The target is a Bro-N domain-containing protein from Ktedonobacter sp.

Target sequence: MTNEPEQLHTSPFDATRQTTTEGGEYWSARDLAKLLSYSTWQKFQKVILQAQKACEQSGQAVADHFNHQVKMVPIGSGAQRNREDYQLSRYACYLLVQSKTYFTHFISS

Starting binder, a nanobody numbered sequentially along its chain: EVQLVESGGGLVQTGDSLRLSCAASGSNSLILFMAWFRQAPGKQRELVARVDLFGITQYADFAKVRFTISRDTAKQTVYLQMSSLRPEDTAVYYCAVQTPKNPYWGQGTQVTVSS

Here is the predicted structure of the unmutated complex.
């Protein structure tokens, strides 16, 4: 008989963390959009713009926190399109989560 | 679906302390924040404190000095340490968690502060 192991919870957010070769942590904005249950990328892009403004207003360099990425991805029949993403710092993720939380009555300002 | 189990309420005297606990279970969903709300008879439910997945806290003005929220992320448990309790703190205290799609509420625990 095996004892049920003690469960150490690892949040889905921590589970999607990636690291650079220099050991810095980042998150994909595409992954975060899915974790936050956004129905389309375009809806999340609007939230990214708001978070970038908040970042700038706090005196932080936007590029340090929202590292824009673009790659060509196949869409079928040999065609390709640009697919953008961001490598997000932990601070960028915080700003994005705060924007999400303003959309529910559960959170008061 | 998230299930919430609250504990720590009771009857206390003015000036006493209480610690409320709430354990969340039953889901692998991302929990964006955990919070305590309270509702006195005849009043609207109001936020007491919340802590998000990054450890950032927010307090209602009445709670800033006397109450402390904390979170044990590994156990998915949130605590509310209440100090210098007053009769106006008498209320049902509710644990709440927010996921991206849904809030979840506990059944509430009564805190009664007598003079």
């Amino acid at each position: 008989m095996t004892n049920e192991p003690e469960q150490l919870h690892t949040s889905p957010f921590d589970a999607t963390r990636q690291t650079t070769t220099e050991g810095g942590e980042y998150w994909s904005a595409r992954d975060l959009a899915k974790l936050l249950s956004y129905s389309t990328w375009q809806k999340f892009q609007k939230v990214i713009l708001q978070a970038q403004k908040a970042c700038e207003q706090s005196g932080q360099a936007v590029a340090d926190h929202f590292n824009h990425q673009v790659k060509m991805v196949p869409i079928g029949s040999g065609a390709q399109r640009n697919r953008e993403d961001y490598q997000l710092s932990r601070y960028a993720c915080y700003l994005l989560v705060q924007s999400k939380t303003y959309f529910t009555h559960f959170i008061s300002s | 679906e998230v299930q919430l189990v609250e504990s720590g309420g009771g009857l206390v005297q003015t000036g006493d302390s209480l610690r409320l606990s709430c354990a969340a279970s039953g889901s692998n969903s991302l929990i964006l924040f955990m919070a305590w709300f309270r509702q006195a008879p005849g009043k609207q439910r109001e936020l007491v404190a919340r802590v998000d997945l990054f450890g950032i806290t927010q307090y209602a003005d009445f709670a800033k000095v006397r109450f402390t929220i904390s979170r044990d992320t590994a156990k998915q448990t949130v605590y509310l340490q209440m100090s210098s309790l007053r009769p106006e703190d008498t209320a049902v205290y509710y644990c709440a968690v927010q996921t991206p799609k849904n809030p979840y509420w506990g059944q509430g625990t009564q805190v009664t502060v007598s003079s």

All structures and binding outcomes here are predicted by computation, and none comes from an experiment.

## Trial 1: R50G

The binder's CDR2 mutation R50G leaves predicted affinity about the same, and the starting design remains the best so far. The arginine only grazes target Q98, and glycine makes no stable contact. The binder shifts, bringing its L32 against target L36, V97 and K100 while losing contacts with target H9 and F106. These gains and losses may roughly cancel.

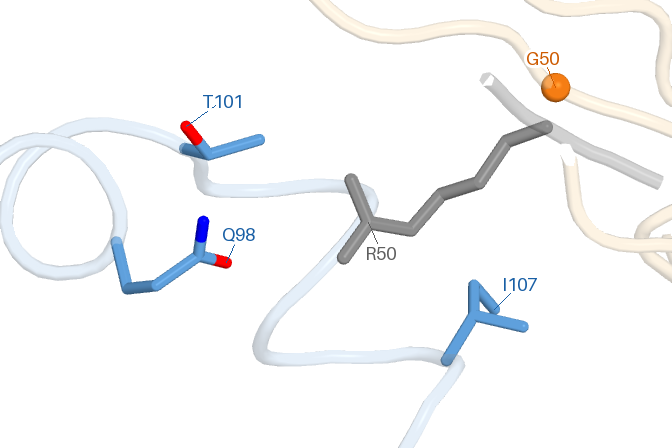
R50G near target Q98, T101 and I107, with the old side chain gray, the new one orange and target residues blue. Dashes in these pictures mark polar contacts in a single prediction; the text counts only contacts that most of the models share.

## Trial 2: V97P

With V97P in CDR3, predicted affinity falls sharply, and the mutation is dropped. The valine only brushes target F106, yet the variant cannot be placed reliably on the target. Proline restricts the backbone and removes an amide hydrogen, so it may disturb the base of CDR3.

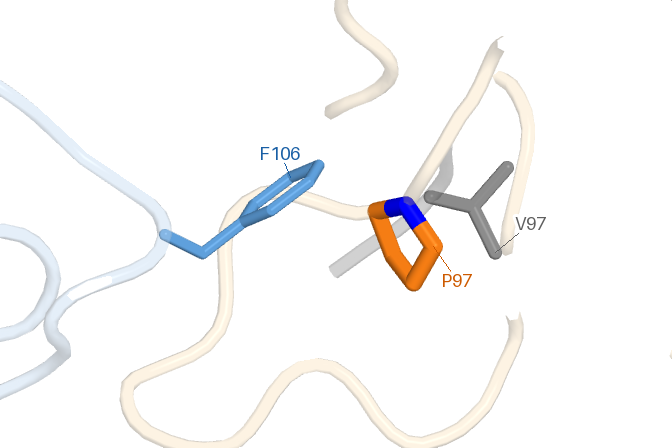
V97P near target F106, with the variant laid onto the earlier design's pose.

## Trial 3: L30V, R50Y and D52I

Together, L30V in CDR1 and R50Y and D52I in CDR2 are strongly disfavored by the calculation and discarded. Binder L30 originally rests against target F13, while R50 and D52 lightly touch target Q98 and Y94, respectively. No dependable binding arrangement emerges for the variant. Shortening a hydrophobic contact or replacing the charged residues could each contribute.

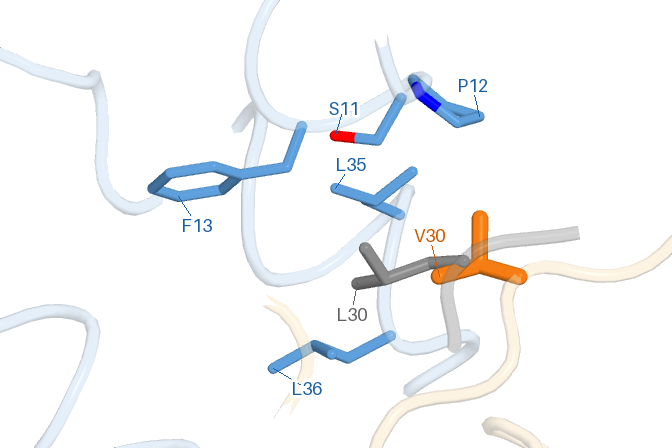
L30V with target S11, P12, F13, L35 and L36.

## Trial 4: L32Q

L32Q in CDR1 underperforms the best design so far in silico, so leucine stays. It sits lightly against target L36 and V97, whereas glutamine contacts target Y102. Binder W105 gains target I107, but binder A74 loses its backbone hydrogen bond to target H9. A polar amide is plausibly a poorer partner for the aliphatic patch beside the leucine.

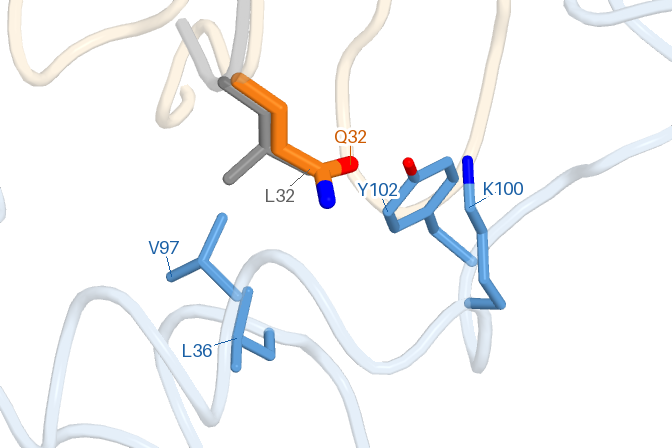
L32Q with target L36, V97, K100 and Y102.

## Trial 5: L30F, F54M and I56W

Combining L30F in CDR1 with F54M and I56W in CDR2 makes predicted affinity fall steeply, and none is kept. Binder L30 lies against target F13, I56 against target Y94, and F54 among target F13, R90, C93, Y94 and V97. The variant's position is too uncertain to read contacts from. All the new residues are hydrophobic, which suggests that shape matters here too, though no single mutation can be blamed.

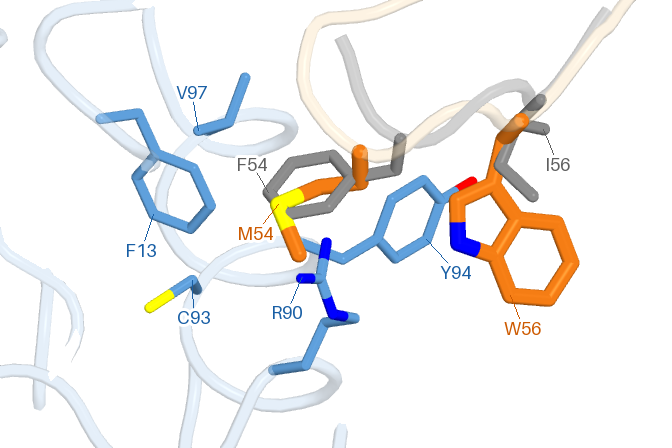
F54M and I56W with target F13, R90, C93, Y94 and V97.

## Trial 6: Q58H

The calculation is essentially indifferent to Q58H in CDR2, and it is not adopted. Neither glutamine nor histidine keeps a consistent contact with the target, as expected for a position outside the main interface.

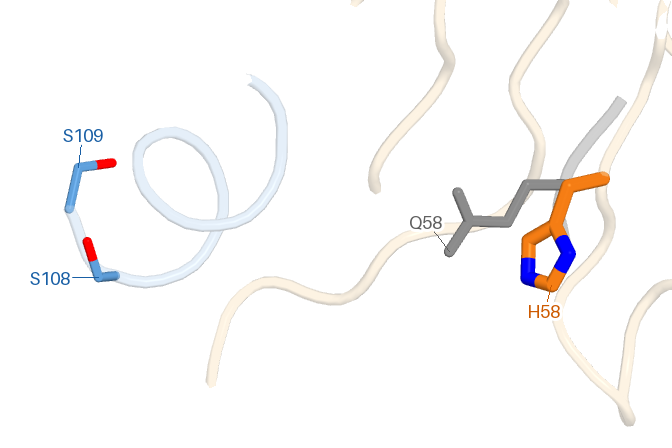
Q58H with target S108 and S109.

## Trial 7: S29L

S29L in CDR1 performs about as well in silico as the starting design, which remains the best so far. Serine and leucine both just skim target P12, so the added hydrophobic bulk finds little to cover. The binder moves, with the same exchange as in trial 1: its L32 engages target L36, V97 and K100 while contacts with target H9 and F106 are lost.

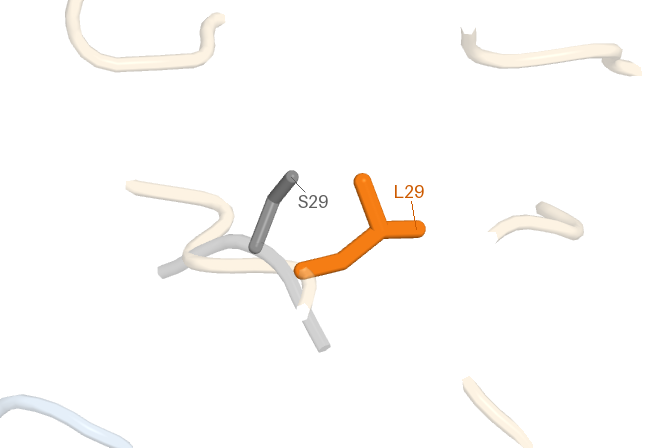
S29L, with no target residue close enough to be drawn.

## Trial 8: L32R and I56G

Predicted affinity falls a long way with L32R in CDR1 and I56G in CDR2, and both are set aside. The variant has no trustworthy placement on the target. Arginine introduces a charge where leucine grazes target L36 and V97, and glycine removes the side chain resting on target Y94. Either could weaken the hydrophobic fit.

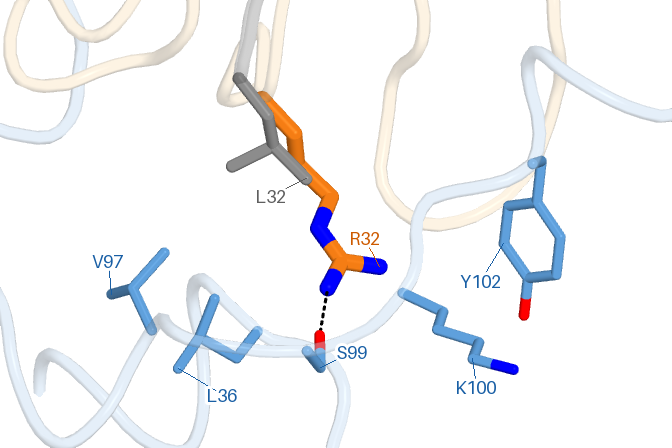
L32R with target L36, V97, S99, K100 and Y102.

## Trial 9: P103V

With P103V in CDR3, predicted affinity rises, and this variant becomes the best design so far. Proline contacts target F106, whereas valine lies against target Y102 and F103 in a shifted pose. Binder L32 settles against target L36, and binder F33 against target V97 and Q98. Binder F37 gives up target F106, and the contacts with target H9 disappear.

Valine offers a compact nonpolar surface to the aromatic rings and frees the backbone from proline's constraint. Either feature may help the binder reseat itself.

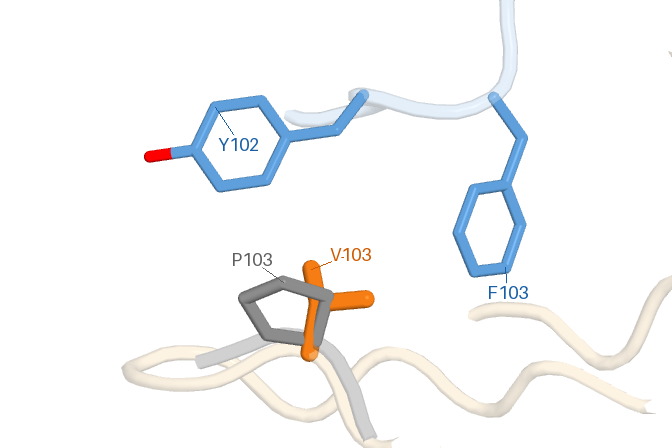
P103V with target Y102 and F103, the old binder laid onto the new pose.

## Trial 10: L32I and F54L

L32I in CDR1 and F54L in CDR2 together underperform badly in silico and are not retained. Binder L32 now contacts target L36 and K100, and F54 still fills the site around target F13 and Y94. The variant yields no reliable model of the complex. Losing the broad aromatic ring is a plausible cause, as in trial 5, but the altered branching at position 32 could also matter.

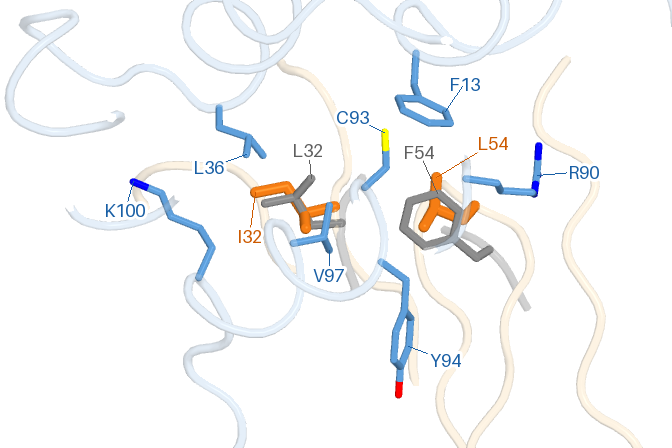
F54L and L32I with target F13, L36, R90, C93, Y94, V97 and K100.

## Trial 11: N28F and M34N

The CDR1 pair N28F and M34N is favored by the calculation, and both join P103V in the best design so far. Position 28 loses a faint contact with target P12, while position 34, previously without a lasting contact, now grazes target F103. These contacts do not explain the gain. An effect on loop shape is possible, but neither mutation is tested alone.

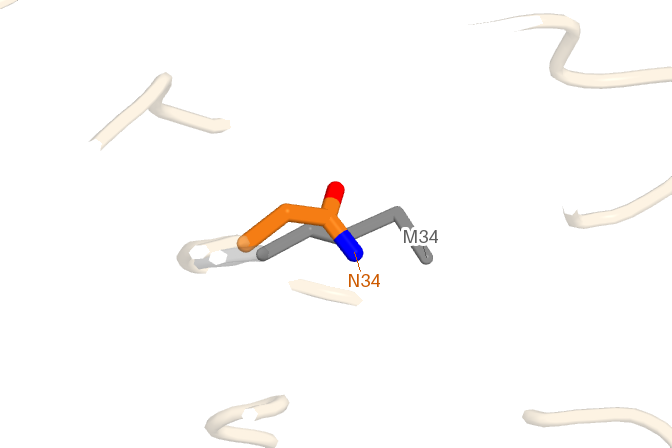
M34N, with no target residue near enough to be shown.

## Trial 12: L53I

Predicted affinity falls with L53I in CDR2, so leucine is retained. Both side chains lie against target F13, and the contacts offer no clear explanation. Isoleucine branches closer to the backbone, which may suit the loop or the neighboring ring less well.

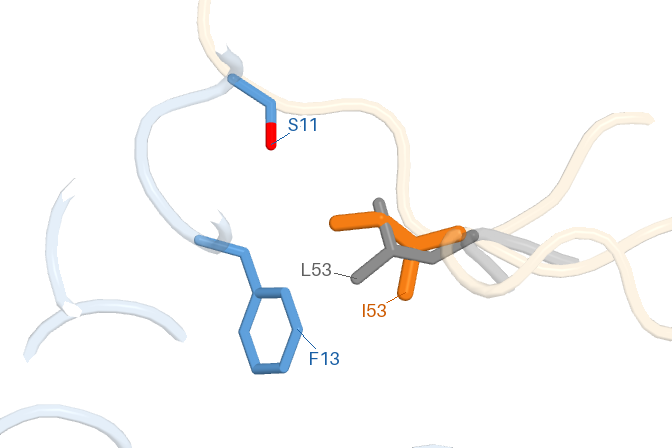
L53I with target S11 and F13.

## Trial 13: S29N, T57A and Q58I

A variant with S29N in CDR1 and T57A and Q58I in CDR2 outperforms the best design so far in silico, and all three mutations carry forward. Position 29 still brushes target P12, position 57 has no persistent contact before or after, and position 58 loses light contacts with target Y94 and Q98. The benefit may be indirect and cannot be assigned to one mutation.

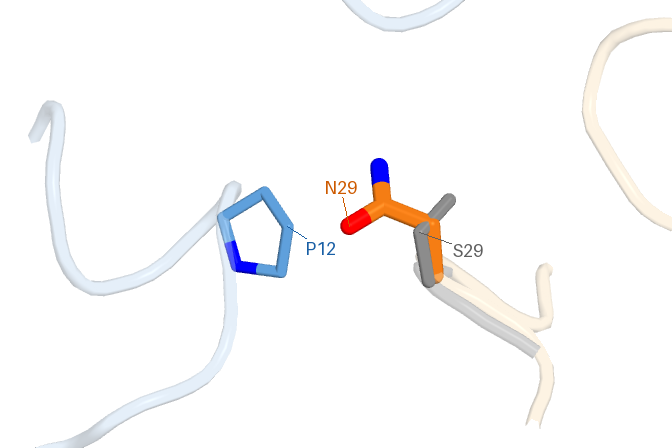
S29N beside target P12.

## Trial 14: P100E and V103F

The calculation heavily disfavors P100E with V103F in CDR3, and both are rejected. Glutamate keeps proline's contact with target L36 and backbone hydrogen bond to target K100 but loses target L35. Phenylalanine, like valine, meets target Y102 and F103.

Binder N29, L32 and L47 gain contacts, but framework residues Q44 and E46 lose target F106, and R45 loses its backbone hydrogen bond to target I107. A charge beside the target's leucines or a bulkier residue at binder position 103 may unsettle the wider fit.

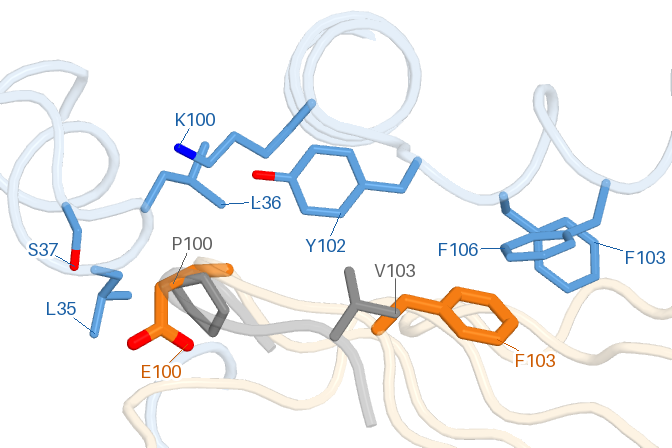
P100E and V103F with target L35, L36, S37, K100, Y102, F103 and F106.

## Trial 15: F33L and Q98A

F33L in CDR1 and Q98A in CDR3 bring a large fall in predicted affinity and are left behind. Binder F33 spans target V97, Q98, T101 and F103, whereas leucine reaches target T101 and F106. Binder Q98 lies along target T101 to F103 and hydrogen-bonds to the backbone of target K100 and Y102. Alanine cannot make those side-chain bonds and contacts only target F106.

Binder R45 also loses its bond to target I107. The smaller side chains probably hold this target loop less well, though their effects are not separated.

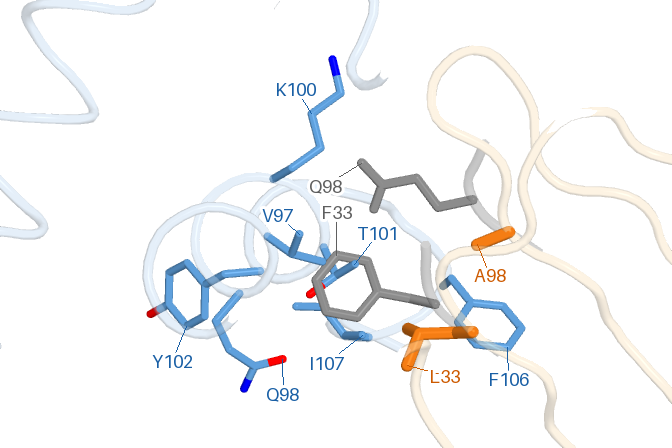
F33L and Q98A with target V97, Q98, K100, T101, Y102, F106 and I107.

## Trial 16: L30D and L53V

L30D in CDR1 with L53V in CDR2 underperforms by a wide margin in silico, and neither is kept. Binder L30 rests on target P12, but aspartate finds no stable partner. Binder L53 covers target F13 and V97, while valine only skims target S11 and V97. Binder Q44, F54 and P100 also lose contacts. Added charge and shorter reach probably both suit this nonpolar surface poorly.

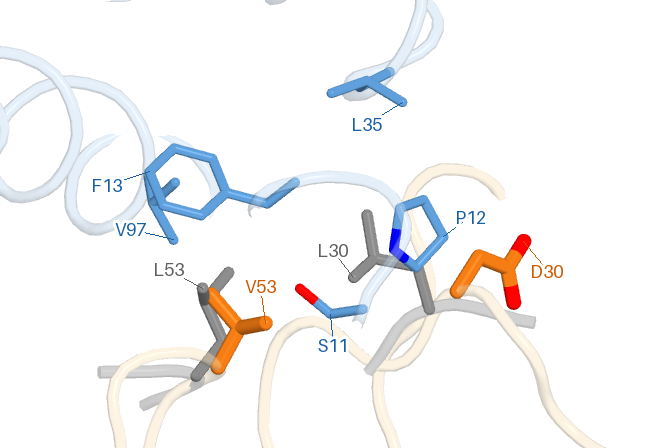
L53V and L30D with target S11, P12, F13, L35 and V97.

## What the target wants

The best design overall comes from trial 13 and carries N28F, S29N, M34N, T57A, Q58I and P103V. Its predicted affinity is far above that of the start, and its interface is modelled with confidence.

Final sequence: EVQLVESGGGLVQTGDSLRLSCAASGSFNLILFNAWFRQAPGKQRELVARVDLFGIAIYADFAKVRFTISRDTAKQTVYLQMSSLRPEDTAVYYCAVQTPKNVYWGQGTQVTVSS

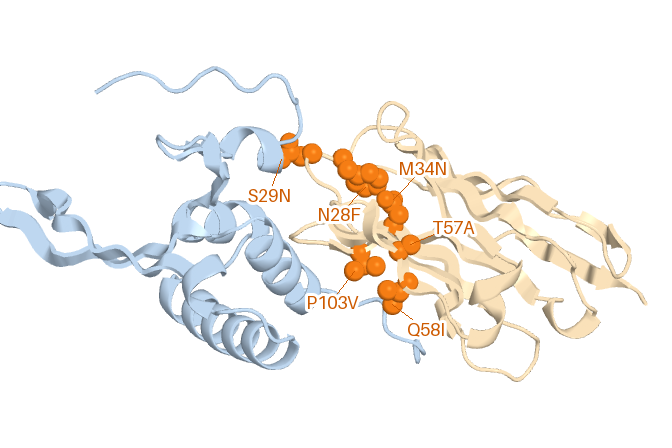
The whole final complex, with the target pale blue, the binder pale orange and side chains that differ from the start as orange spheres.

On the target's helices, the predictions favor closely fitted hydrophobic side chains. Binder F54 sits among target F13, R90, C93, Y94 and V97, flanked by L53 and I56. Binder L30 covers target P12, while binder L32 and P100 meet target L36. Binder R50 and D52 add hydrogen bonds to target Q98, although R50 is dispensable in the starting design.

Along the target loop from T101 to I107, the predictions favor nonpolar contact combined with hydrogen bonds to the backbone. The binder supplies an aromatic F33, a polar Q98 and a compact V103, the only retained mutation tested alone. Its framework contributes too: F37 and W105 contact target I107, and R45 and L47 form backbone bonds with target I107 and H105, respectively. Binder positions 29 and 58 appear more tolerant.

The calculation disfavors proline at binder position 97, glutamine at 32 and isoleucine at 53. With less certainty, because the mutations come in groups, it also argues against charges at 30, 32 or 100, loss of the ring at 33 or 54, alanine at 98 and a bulky ring at 103.